# Reading a nanobody interface on the signal peptidase TraF

The binder covers a patch of TraF built mostly from loops. At one edge, target residues Pro64 and Pro65 lead into Arg66 and Asp67. In the middle lie nonpolar Leu68, Pro124 and Phe152. Further along, Leu133 to Gln136 and Pro154 to Pro156 offer exposed backbone and proline faces. The surface is therefore largely nonpolar, with a positive charge at Arg66 and backbone groups ready for hydrogen bonds.

The target is the conjugative transfer signal peptidase TraF from Alphaproteobacteria, and the binder is a nanobody. Every structure here is a model and every verdict on binding comes from a computed score of the interface, not from an experiment. Residues are numbered sequentially along each chain shown.

Target sequence: MTRRRYFILTLFLAGGLGGSFATVAWLDPRPRLIWNASASAPIGLYRLQVGNQAARGDLVAIMPPRDLAQQMAKRRYLANGMPMLKRIAALPGQTVCRHGANVSIDGARVAVAHPRDRSGRPLPVWRGCHIVLAQQLFVINAVPDSFDSRYFGPIPDAGLIGRAQPLFTRDAPDEPPVWRGLGHSTASPTATKDHSPCR

Starting nanobody, the first baseline: EVQLQESGGGLVQAGGSLRLSCAASGSISNAYSMGWYRQAPGKQREVVAVIYGDDNPSYVDSVKGRFTISRDNAKNTVYLQMNSLKPEDTAVYYCNVRYSISSDRQEWGKGTLVTVSS

Backbone model:
């Protein structure tokens, strides 16, 4: 009879599985994975690197502040509880300005804001010049229709999860995903099409 | 329409502390952000500290580590604890509440004077 051996094996496997979850939860050095469904960046799987200093130009996963997150969810720009993928355009100490539709950083124009989204709903307007504060980031994606700091200004960096590296992403909605990690490339990305959930 | 009233300003010697309060006549729990701004004579109004709905503060570099912004939604009040005050901190301090991401949905207080003597 092997009933006692099955029981012991089951406890060992359960203990091993529980220990693995506890070890992963306790060891914080492993990067997170995130699926990006937003067209403001290539759709697909990204690796997150926690604890990096935010540098200008970095693509980051960042949780919007609660009230911004709720408004984005209401407009279906981003599911509630999901981080957004945006590029850091300005860091603390830089001056960001919006005059009309023109957004500038340290006097250089970097983006143009639209008055309405694709559904005809008005987009937010901030105005004037502001210094990015010590615990803030200013984020703008290259896609013209991205819902980003051109509309909501600087945001707190407390929601910053980490830098996002594409692992398995597609350049256009009708193309197959391409593996981007681990240094092996079967094909270089070709021309990309810009799509925007905002416009 | 929500009205904001600042209190706690006054004269203090350098190195001293003050706590500013900003009482709102209505709920602040749904505000997008709340903040403190200051304006010294002959200068433009500048941001000092901002706090968002999930209690994430941000500070201008010149006050980081000395000032603390906080809020109490039950009392509809925002605070600015100012420690290690310098003469350069002398200004009229204004409370601000933003109810939406757009800057046209905000309210300002009337200001409270803080004077730091050397």
């Amino acid at each position: 009879m092997t009933r006692r051996r099955y029981f012991i094996l089951t406890l060992f496997l359960a203990g091993g599985l529980g220990g693995s979850f506890a070890t992963v939860a306790w060891l914080d050095p492993r990067p997170r994975l995130i699926w990006n469904a937003s067209a403001s960046a290539p759709i697909g799987l990204y690796r997150l690197q926690v604890g990096n200093q935010a540098a200008r130009g970095d693509l980051v996963a960042i949780m919007p502040p609660r009230d911004l997150a709720q408004q984005m969810a209401k407009r279906r720009y981003l599911a509630n509880g999901m981080p957004m993928l945006k590029r850091i355009a300005a860091l603390p100490g830089q001056t960001v300005c919006r005059h009309g539709a023109n957004v500038s950083i340290d006097g250089a124009r970097v983006a143009v804001a639209h008055p309405r989204d694709r559904s005809g709903r008005p987009l937010p307007v901030w105005r004037g010049c502001h210094i990015v504060l010590a615990q803030q980031l200013f984020v703008i994606n290259a896609v013209p229709d991205s819902f980003d700091s051109r509309y909501f200004g600087p945001i707190p960096d407390a929601g910053l999860i980490g830098r996002a590296q594409p692992l398995f992403t597609r350049d256009a909605p009708d193309e197959p995903p391409v593996w981007r990690g681990l240094g092996h490339s079967t094909a270089s990305p070709t021309a990309t099409k810009d799509h925007s959930p905002c416009r | 329409e929500v009205q904001l009233q600042e209190s706690g300003g006054g004269l203090v010697q350098a190195g001293g502390s003050l706590r500013l309060s900003c009482a709102a006549s209505g709920s602040i729990s749904n505000a997008y952000s709340m903040g403190w701004y200051r304006q010294a004579p002959g200068k433009q109004r500048e941001v000092v500290a901002v706090i968002y709905g999930d209690d994430n503060p941000s500070y201008v570099d010149s006050v980081k580590g000395r000032f603390t912004i906080s809020r109490d939604n039950a009392k509809n009040t925002v605070y600015l604890q100012m420690n290690s005050l310098k003469p350069e901190d002398t200004a009229v301090y204004y409370c601000n509440v933003r109810y939406s991401i757009s800057s046209d949905r905000q309210e300002w207080g009337k200001g409270t004077l803080v004077t730091v003597s050397s």

## CDR2 along the proline and glutamine loops

Trial 1 makes two substitutions, G53V and Y59N. In the baseline, Gly53 hydrogen-bonds through its backbone to target Arg66, while the backbone of Tyr59 pairs with target Ala134 and also bonds to Gln135. The double variant is expected to be a far weaker binder, so the baseline stays. The model finds no dependable placement for it, leaving no new contacts to read. Valine adds bulk where glycine has none, and asparagine removes an aromatic ring; either could contribute, and the trial cannot separate them.

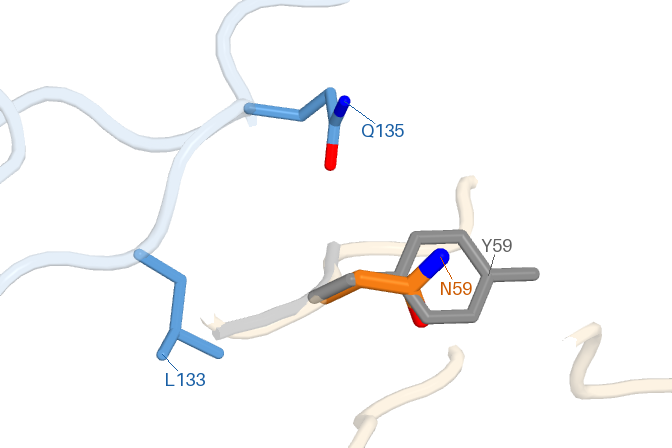
Y59N, with the variant laid onto the earlier design's pose: old side chain gray, new one orange, target Leu133 and Gln135 blue. Throughout, dashed lines are the polar contacts of just the one model drawn; the text goes by what most predictions agree on, which may be fewer bonds.

Trial 2 tests Y52A. Tyr52 hydrogen-bonds to target Gln136 and rests against Pro156. Alanine here is predicted to bind far more weakly, and the baseline is unchanged. Again the pose is unreliable. The likely reason is that alanine has neither the ring to cover the proline nor the hydroxyl to bond with the glutamine.

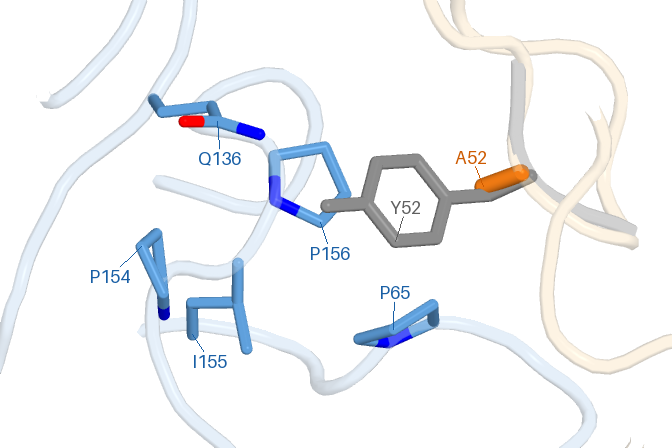
Y52A, with the variant laid onto the earlier design's pose, near target Pro65, Gln136, Pro154, Ile155 and Pro156.

Trial 3 tests S58A. Ser58 lies against target Leu133, Gln135 and Gln136, and its side chain hydrogen-bonds to the backbone of Gln135. The variant is expected to be a stronger binder and becomes the new baseline. Ala58 keeps all three packing contacts and gives up the hydrogen bond. Perhaps a small nonpolar side chain simply suits the space beside Leu133 better than a polar one.

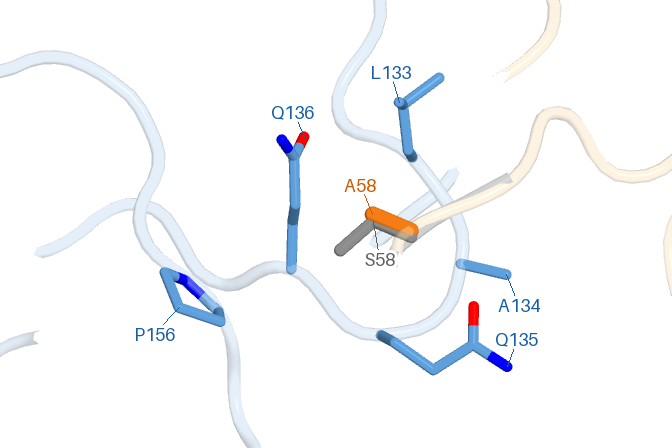
S58A beside target Leu133, Ala134, Gln135, Gln136 and Pro156.

Trial 4 returns to position 52 with Y52M, replacing the same tyrosine contacts with target Gln136 and Pro156. Methionine, too, is expected to be a far weaker binder, and the baseline holds. No trustworthy pose emerges. Methionine is long and nonpolar, so size alone seems not to replace tyrosine; the missing hydroxyl and ring are plausible causes.

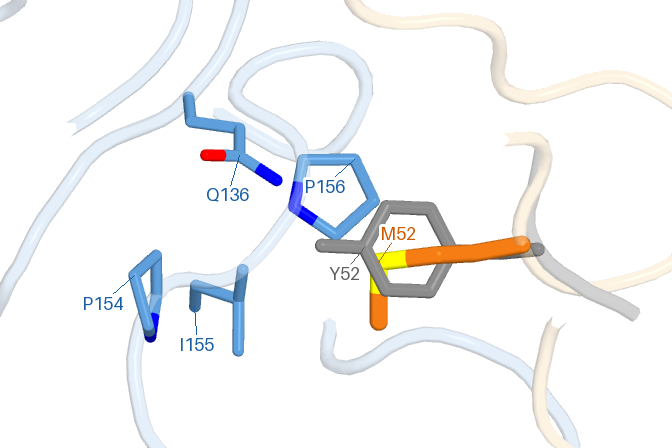
Y52M near target Gln136, Pro154, Ile155 and Pro156.

Trial 5 tests G53A. In the current baseline Gly53 only grazes target Arg66 and Asp67. The variant is predicted to be a weaker binder and is not carried forward. Ala53 makes the same light contacts, but neighboring Asp54 no longer packs against Arg66. Even one added methyl group may crowd this tight spot.

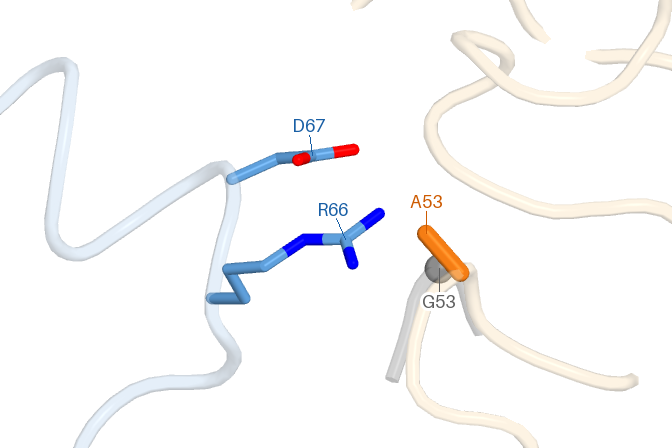
G53A facing target Arg66 and Asp67.

## CDR1 and CDR3 over the central patch

Trial 6 combines S29T, Y32H and S103F. Beforehand, the backbone of Ser29 hydrogen-bonds to target Arg66, Tyr32 packs against Asp67, and the backbone of Ser103 pairs with that of Val125. Together the substitutions are expected to give a far weaker binder, so the baseline remains. His32 gains a hydrogen bond to Asp67 and Phe103 reaches Trp126 and His130, but Thr29 has no lasting contact, the Val125 pairing is gone, and Asp54 loses its hold on Arg66. The new contacts apparently do not repay those losses, though no single substitution can be blamed.

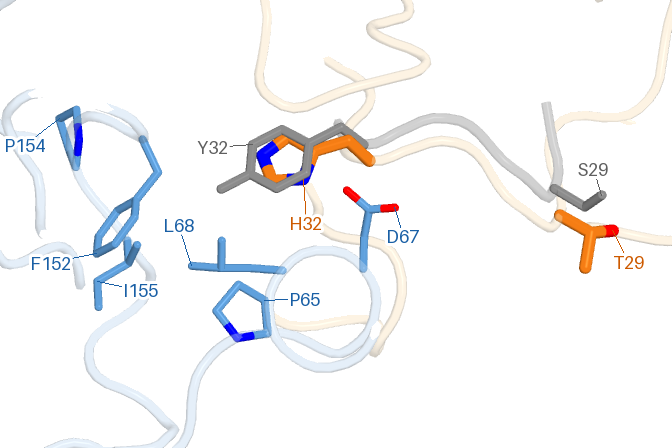
Y32H and S29T near target Pro65, Asp67, Leu68, Phe152, Pro154 and Ile155.

Trial 7 pairs S103V with D104E. Ser103 again supplies the backbone pairing with target Val125, while Asp104 lightly touches Arg127. The pair is predicted to bind more weakly, and the baseline stays. Val103 now leans on Trp126 without the backbone pairing, and Glu104 makes no stable contact. Losing that pairing may matter, but the two changes were not tested apart.

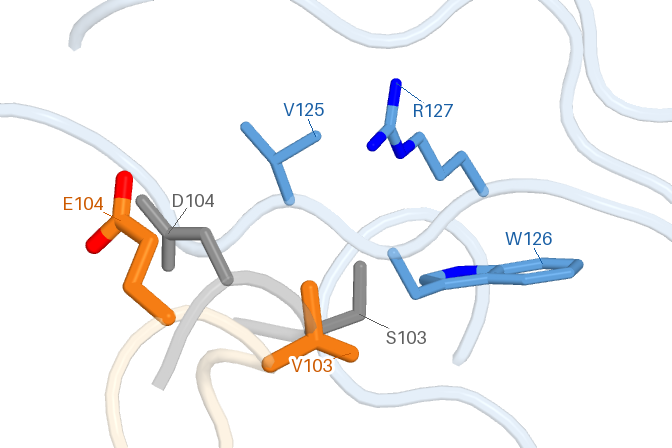
S103V and D104E near target Val125, Trp126 and Arg127.

Trial 8 makes S100L and I101F together. Ser100 has no steady partner on the target, whereas Ile101 packs against Pro124 and Phe152. This design is expected to be a stronger binder and becomes the baseline. Leu100 now covers Pro124, and Phe101 spreads over Leu68, Gln71, Arg75, Tyr77, Pro124 and Phe147. Tyr32 also gains contacts with Leu68, Phe152 and the backbone of Pro154, while Val50, Ala58 and Tyr59 each lose one. More nonpolar surface on a nonpolar patch is a reasonable explanation, with the credit shared.

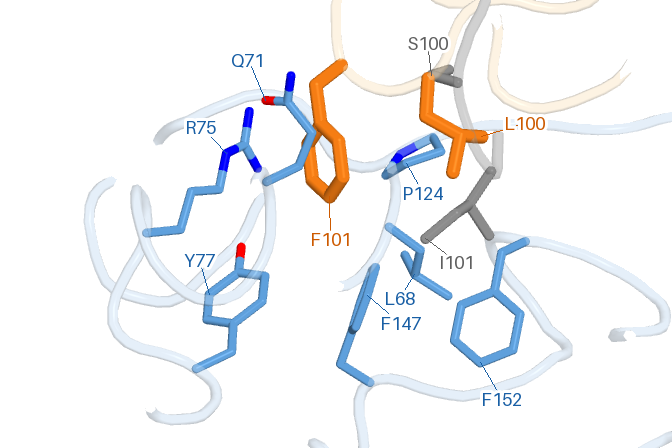
I101F and S100L, with the old binder laid onto the new pose, near target Leu68, Gln71, Arg75, Tyr77, Pro124, Phe147 and Phe152.

Trial 9 tests Y32L. Tyr32 packs on target Leu68 and Phe152, and its side chain hydrogen-bonds to the backbone of Phe152 and Pro154. Leucine is expected to be about as strong a binder, and the baseline is kept. Leu32 only skims Pro65, Asp67, Leu68 and Phe152. Leu100 picks up Leu68, while Arg98 and Asp104 lose hydrogen bonds to the backbone of Val125. With so much lost, the contacts do not explain the near tie.

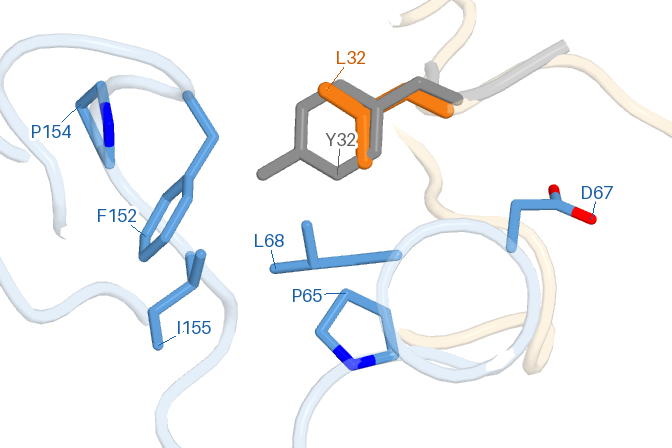
Y32L near target Pro65, Asp67, Leu68, Phe152, Pro154 and Ile155.

## CDR2 at Arg66 and the Pro154 loop

Trial 10 combines D54Y, Y59S and L100V. Asp54 packs on target Pro65 and Arg66, forms a salt bridge with Arg66 and hydrogen-bonds to its backbone; the backbone of Tyr59 bonds to Gln135; Leu100 covers Pro124. The triple variant is predicted to be a far weaker binder, leaving the baseline in place. Its pose is too uncertain to interpret. Losing the negative charge opposite Arg66 is one possible cause among three substitutions.

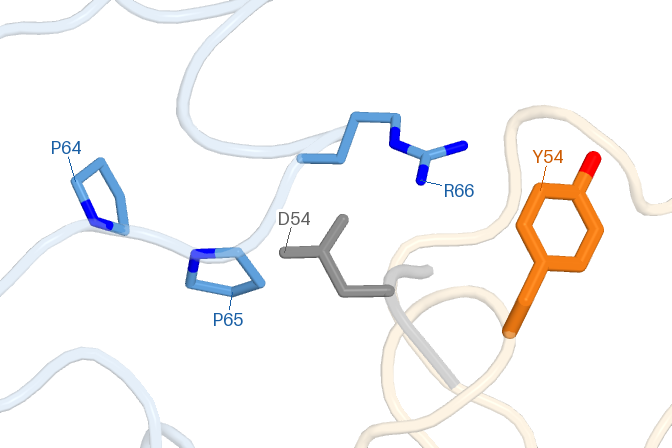
D54Y, with the variant laid onto the earlier design's pose, near target Pro64, Pro65 and Arg66.

Trial 11 joins A31L to Y52L. Ala31 merely brushes target Asp67. Tyr52 now packs on Pro65, Ile155 and Pro156, with side-chain hydrogen bonds to Gln136 and the backbone of Pro154. The pair is expected to bind far more weakly and is set aside. Leu52 keeps Pro65 and Pro156 but has no hydrogen bonds, and Tyr32 and Asp54 each lose one to the target's backbone. Leu100 gains Leu68 and Gln71, which does not appear to compensate.

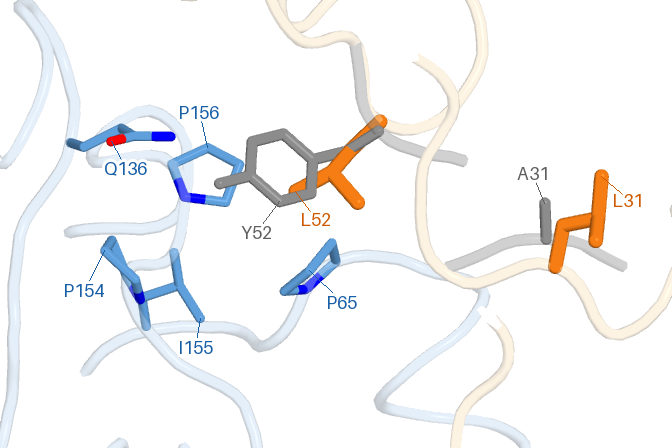
Y52L and A31L near target Pro65, Gln136, Pro154, Ile155 and Pro156.

Trial 12 tests Y52L alone, against the same tyrosine contacts. It is predicted to be a weaker binder, though the drop is smaller than for the pair, and the baseline stays. Leu52 holds only Pro156, and Tyr32 and Asp54 lose the same hydrogen bonds as before. Leucine cannot make tyrosine's polar contacts, which probably accounts for part of the loss; A31L seems to deepen it.

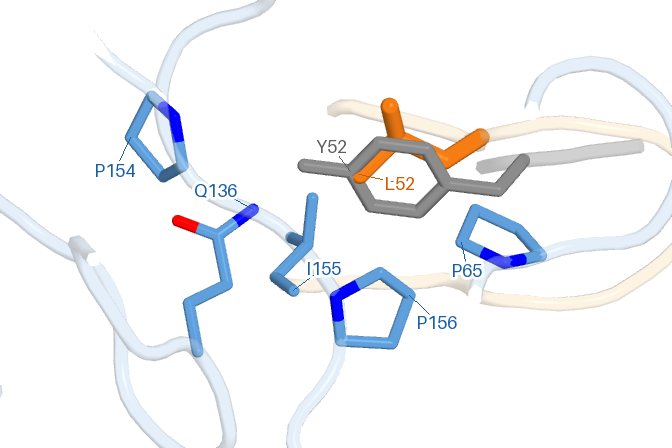
Y52L alone near target Pro65, Gln136, Pro154, Ile155 and Pro156.

## The three loops together

Trial 13 makes V50I, D54N and F101H. Val50 lightly touches target Leu133 and Gln136, Asp54 holds Arg66 as described, and Phe101 covers its broad patch from Leu68 to Phe147. The triple variant is expected to be a stronger binder and becomes the new baseline. Ile50 touches the same residues. Asn54 loses the salt bridge but keeps its packing and its hydrogen bond to the backbone of Arg66. His101 gives up the patch for backbone pairing with Val125. Ser29 and Gly53 gain backbone hydrogen bonds to Arg66, while Tyr32 trades its earlier contacts for Pro65. The added hydrogen bonds may help, but the credit cannot be divided.

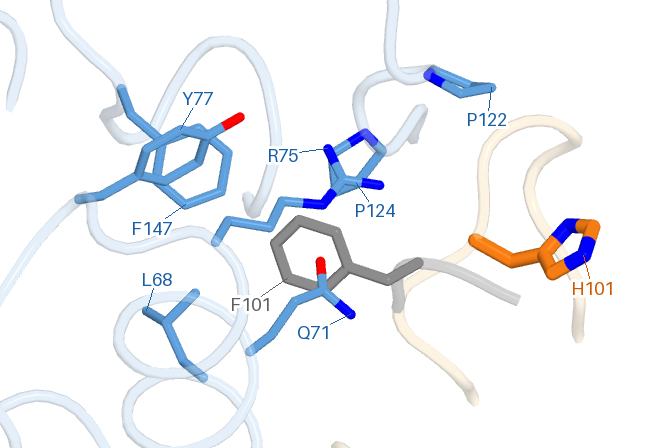
F101H near target Leu68, Gln71, Arg75, Tyr77, Pro122, Pro124 and Phe147.

Trial 14 pairs S29K with L100R. The backbone of Ser29 bonds to target Arg66, and Leu100 now packs on Leu68, Gln71, Pro124 and Phe152. The result is expected to be a far weaker binder, and the baseline is retained. No reliable pose is found. Both substitutions add positive charge, one near Arg66 and one over a mostly nonpolar patch, so either may be unfavorable.

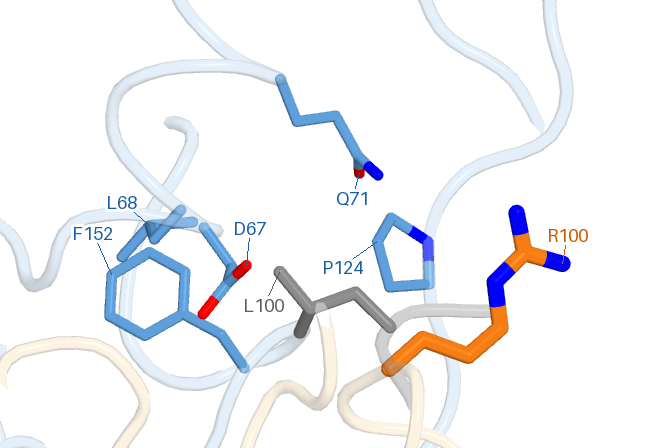
L100R, with the variant laid onto the earlier design's pose, near target Asp67, Leu68, Gln71, Pro124 and Phe152.

Trial 15 combines Y32L and S102L. Tyr32 packs on target Pro65, and Ser102 lightly touches Pro122 through Val125. This pair is predicted to be a weaker binder and is not adopted. Leu32 makes only glancing contacts, Leu102 settles on Pro122, Tyr52 gains Pro65, and Lys64 loses Gln135. These modest shifts do not clearly explain the result.

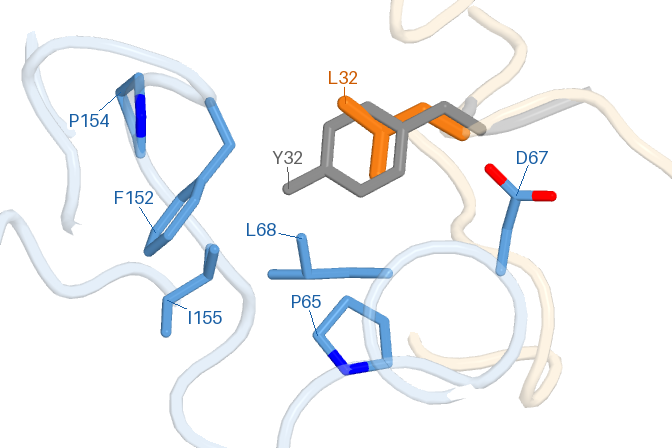
Y32L near target Pro65, Asp67, Leu68, Phe152, Pro154 and Ile155.

Trial 16 joins Y32F, P57V and Y59L. Tyr32 packs on target Pro65, Pro57 grazes Gln135, and the backbone of Tyr59 bonds to Gln135. The variant is expected to be a weaker binder, so the baseline stands. Phe32 touches several residues only lightly, Val57 behaves like proline, and Leu59 keeps its backbone bond. Val60 and Arg98 gain contacts, but Asn54 loses its contacts with Pro65 and Arg66, a plausible cost that cannot be assigned to one substitution.

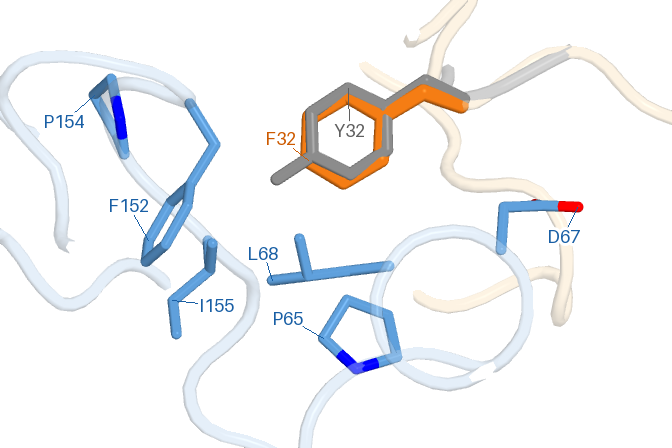
Y32F near target Pro65, Asp67, Leu68, Phe152, Pro154 and Ile155.

## The final design and what this surface favors

The design from trial 13 is the overall best, and is predicted to be a far stronger binder than the start. It carries V50I, D54N, S58A, S100L and I101H.

Final nanobody: EVQLQESGGGLVQAGGSLRLSCAASGSISNAYSMGWYRQAPGKQREVVAIIYGNDNPAYVDSVKGRFTISRDNAKNTVYLQMNSLKPEDTAVYYCNVRYLHSSDRQEWGKGTLVTVSS

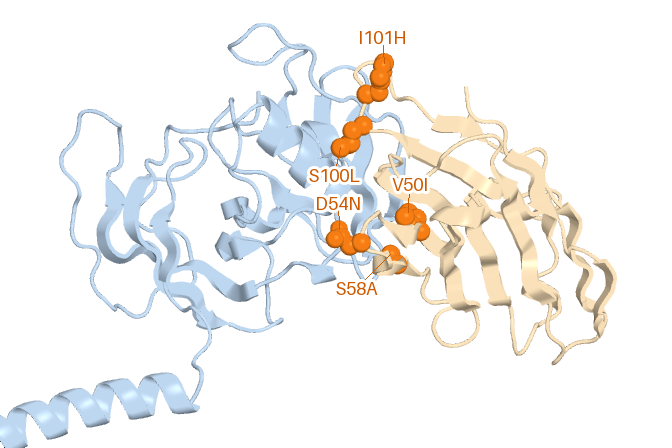
The whole final complex, target pale blue and binder pale orange, with side chains that differ from the start shown as orange spheres.

The predictions favor tyrosine at position 52 most clearly: alanine, methionine and leucine all fare worse opposite target Gln136 and the Pro154 to Pro156 loop. That site seems to want an aromatic ring that can also hydrogen-bond. Position 58 favors small, nonpolar alanine beside Leu133. Position 53 favors glycine, since alanine alone is already worse near Arg66.

Other lessons are less certain because substitutions came together. Position 54 appears to need a compact polar side chain that reaches the backbone of Arg66; both aspartate and asparagine do so, and the salt bridge does not look essential. Position 100 seems to suit leucine over Leu68, Pro124 and Phe152, while arginine there is a risk. At 101, both phenylalanine and histidine appear in improved designs, so no single chemistry is established. At 103, serine's backbone pairing with Val125 looks worth protecting in designs that have it. Position 32 is more tolerant: leucine alone matches tyrosine in one baseline, though no replacement tried there improves on it.

For a next design, the predictions favor keeping Tyr52, Gly53 and Ala58, placing nonpolar surface over the central patch, and avoiding bulk at 53 or added positive charge near Arg66.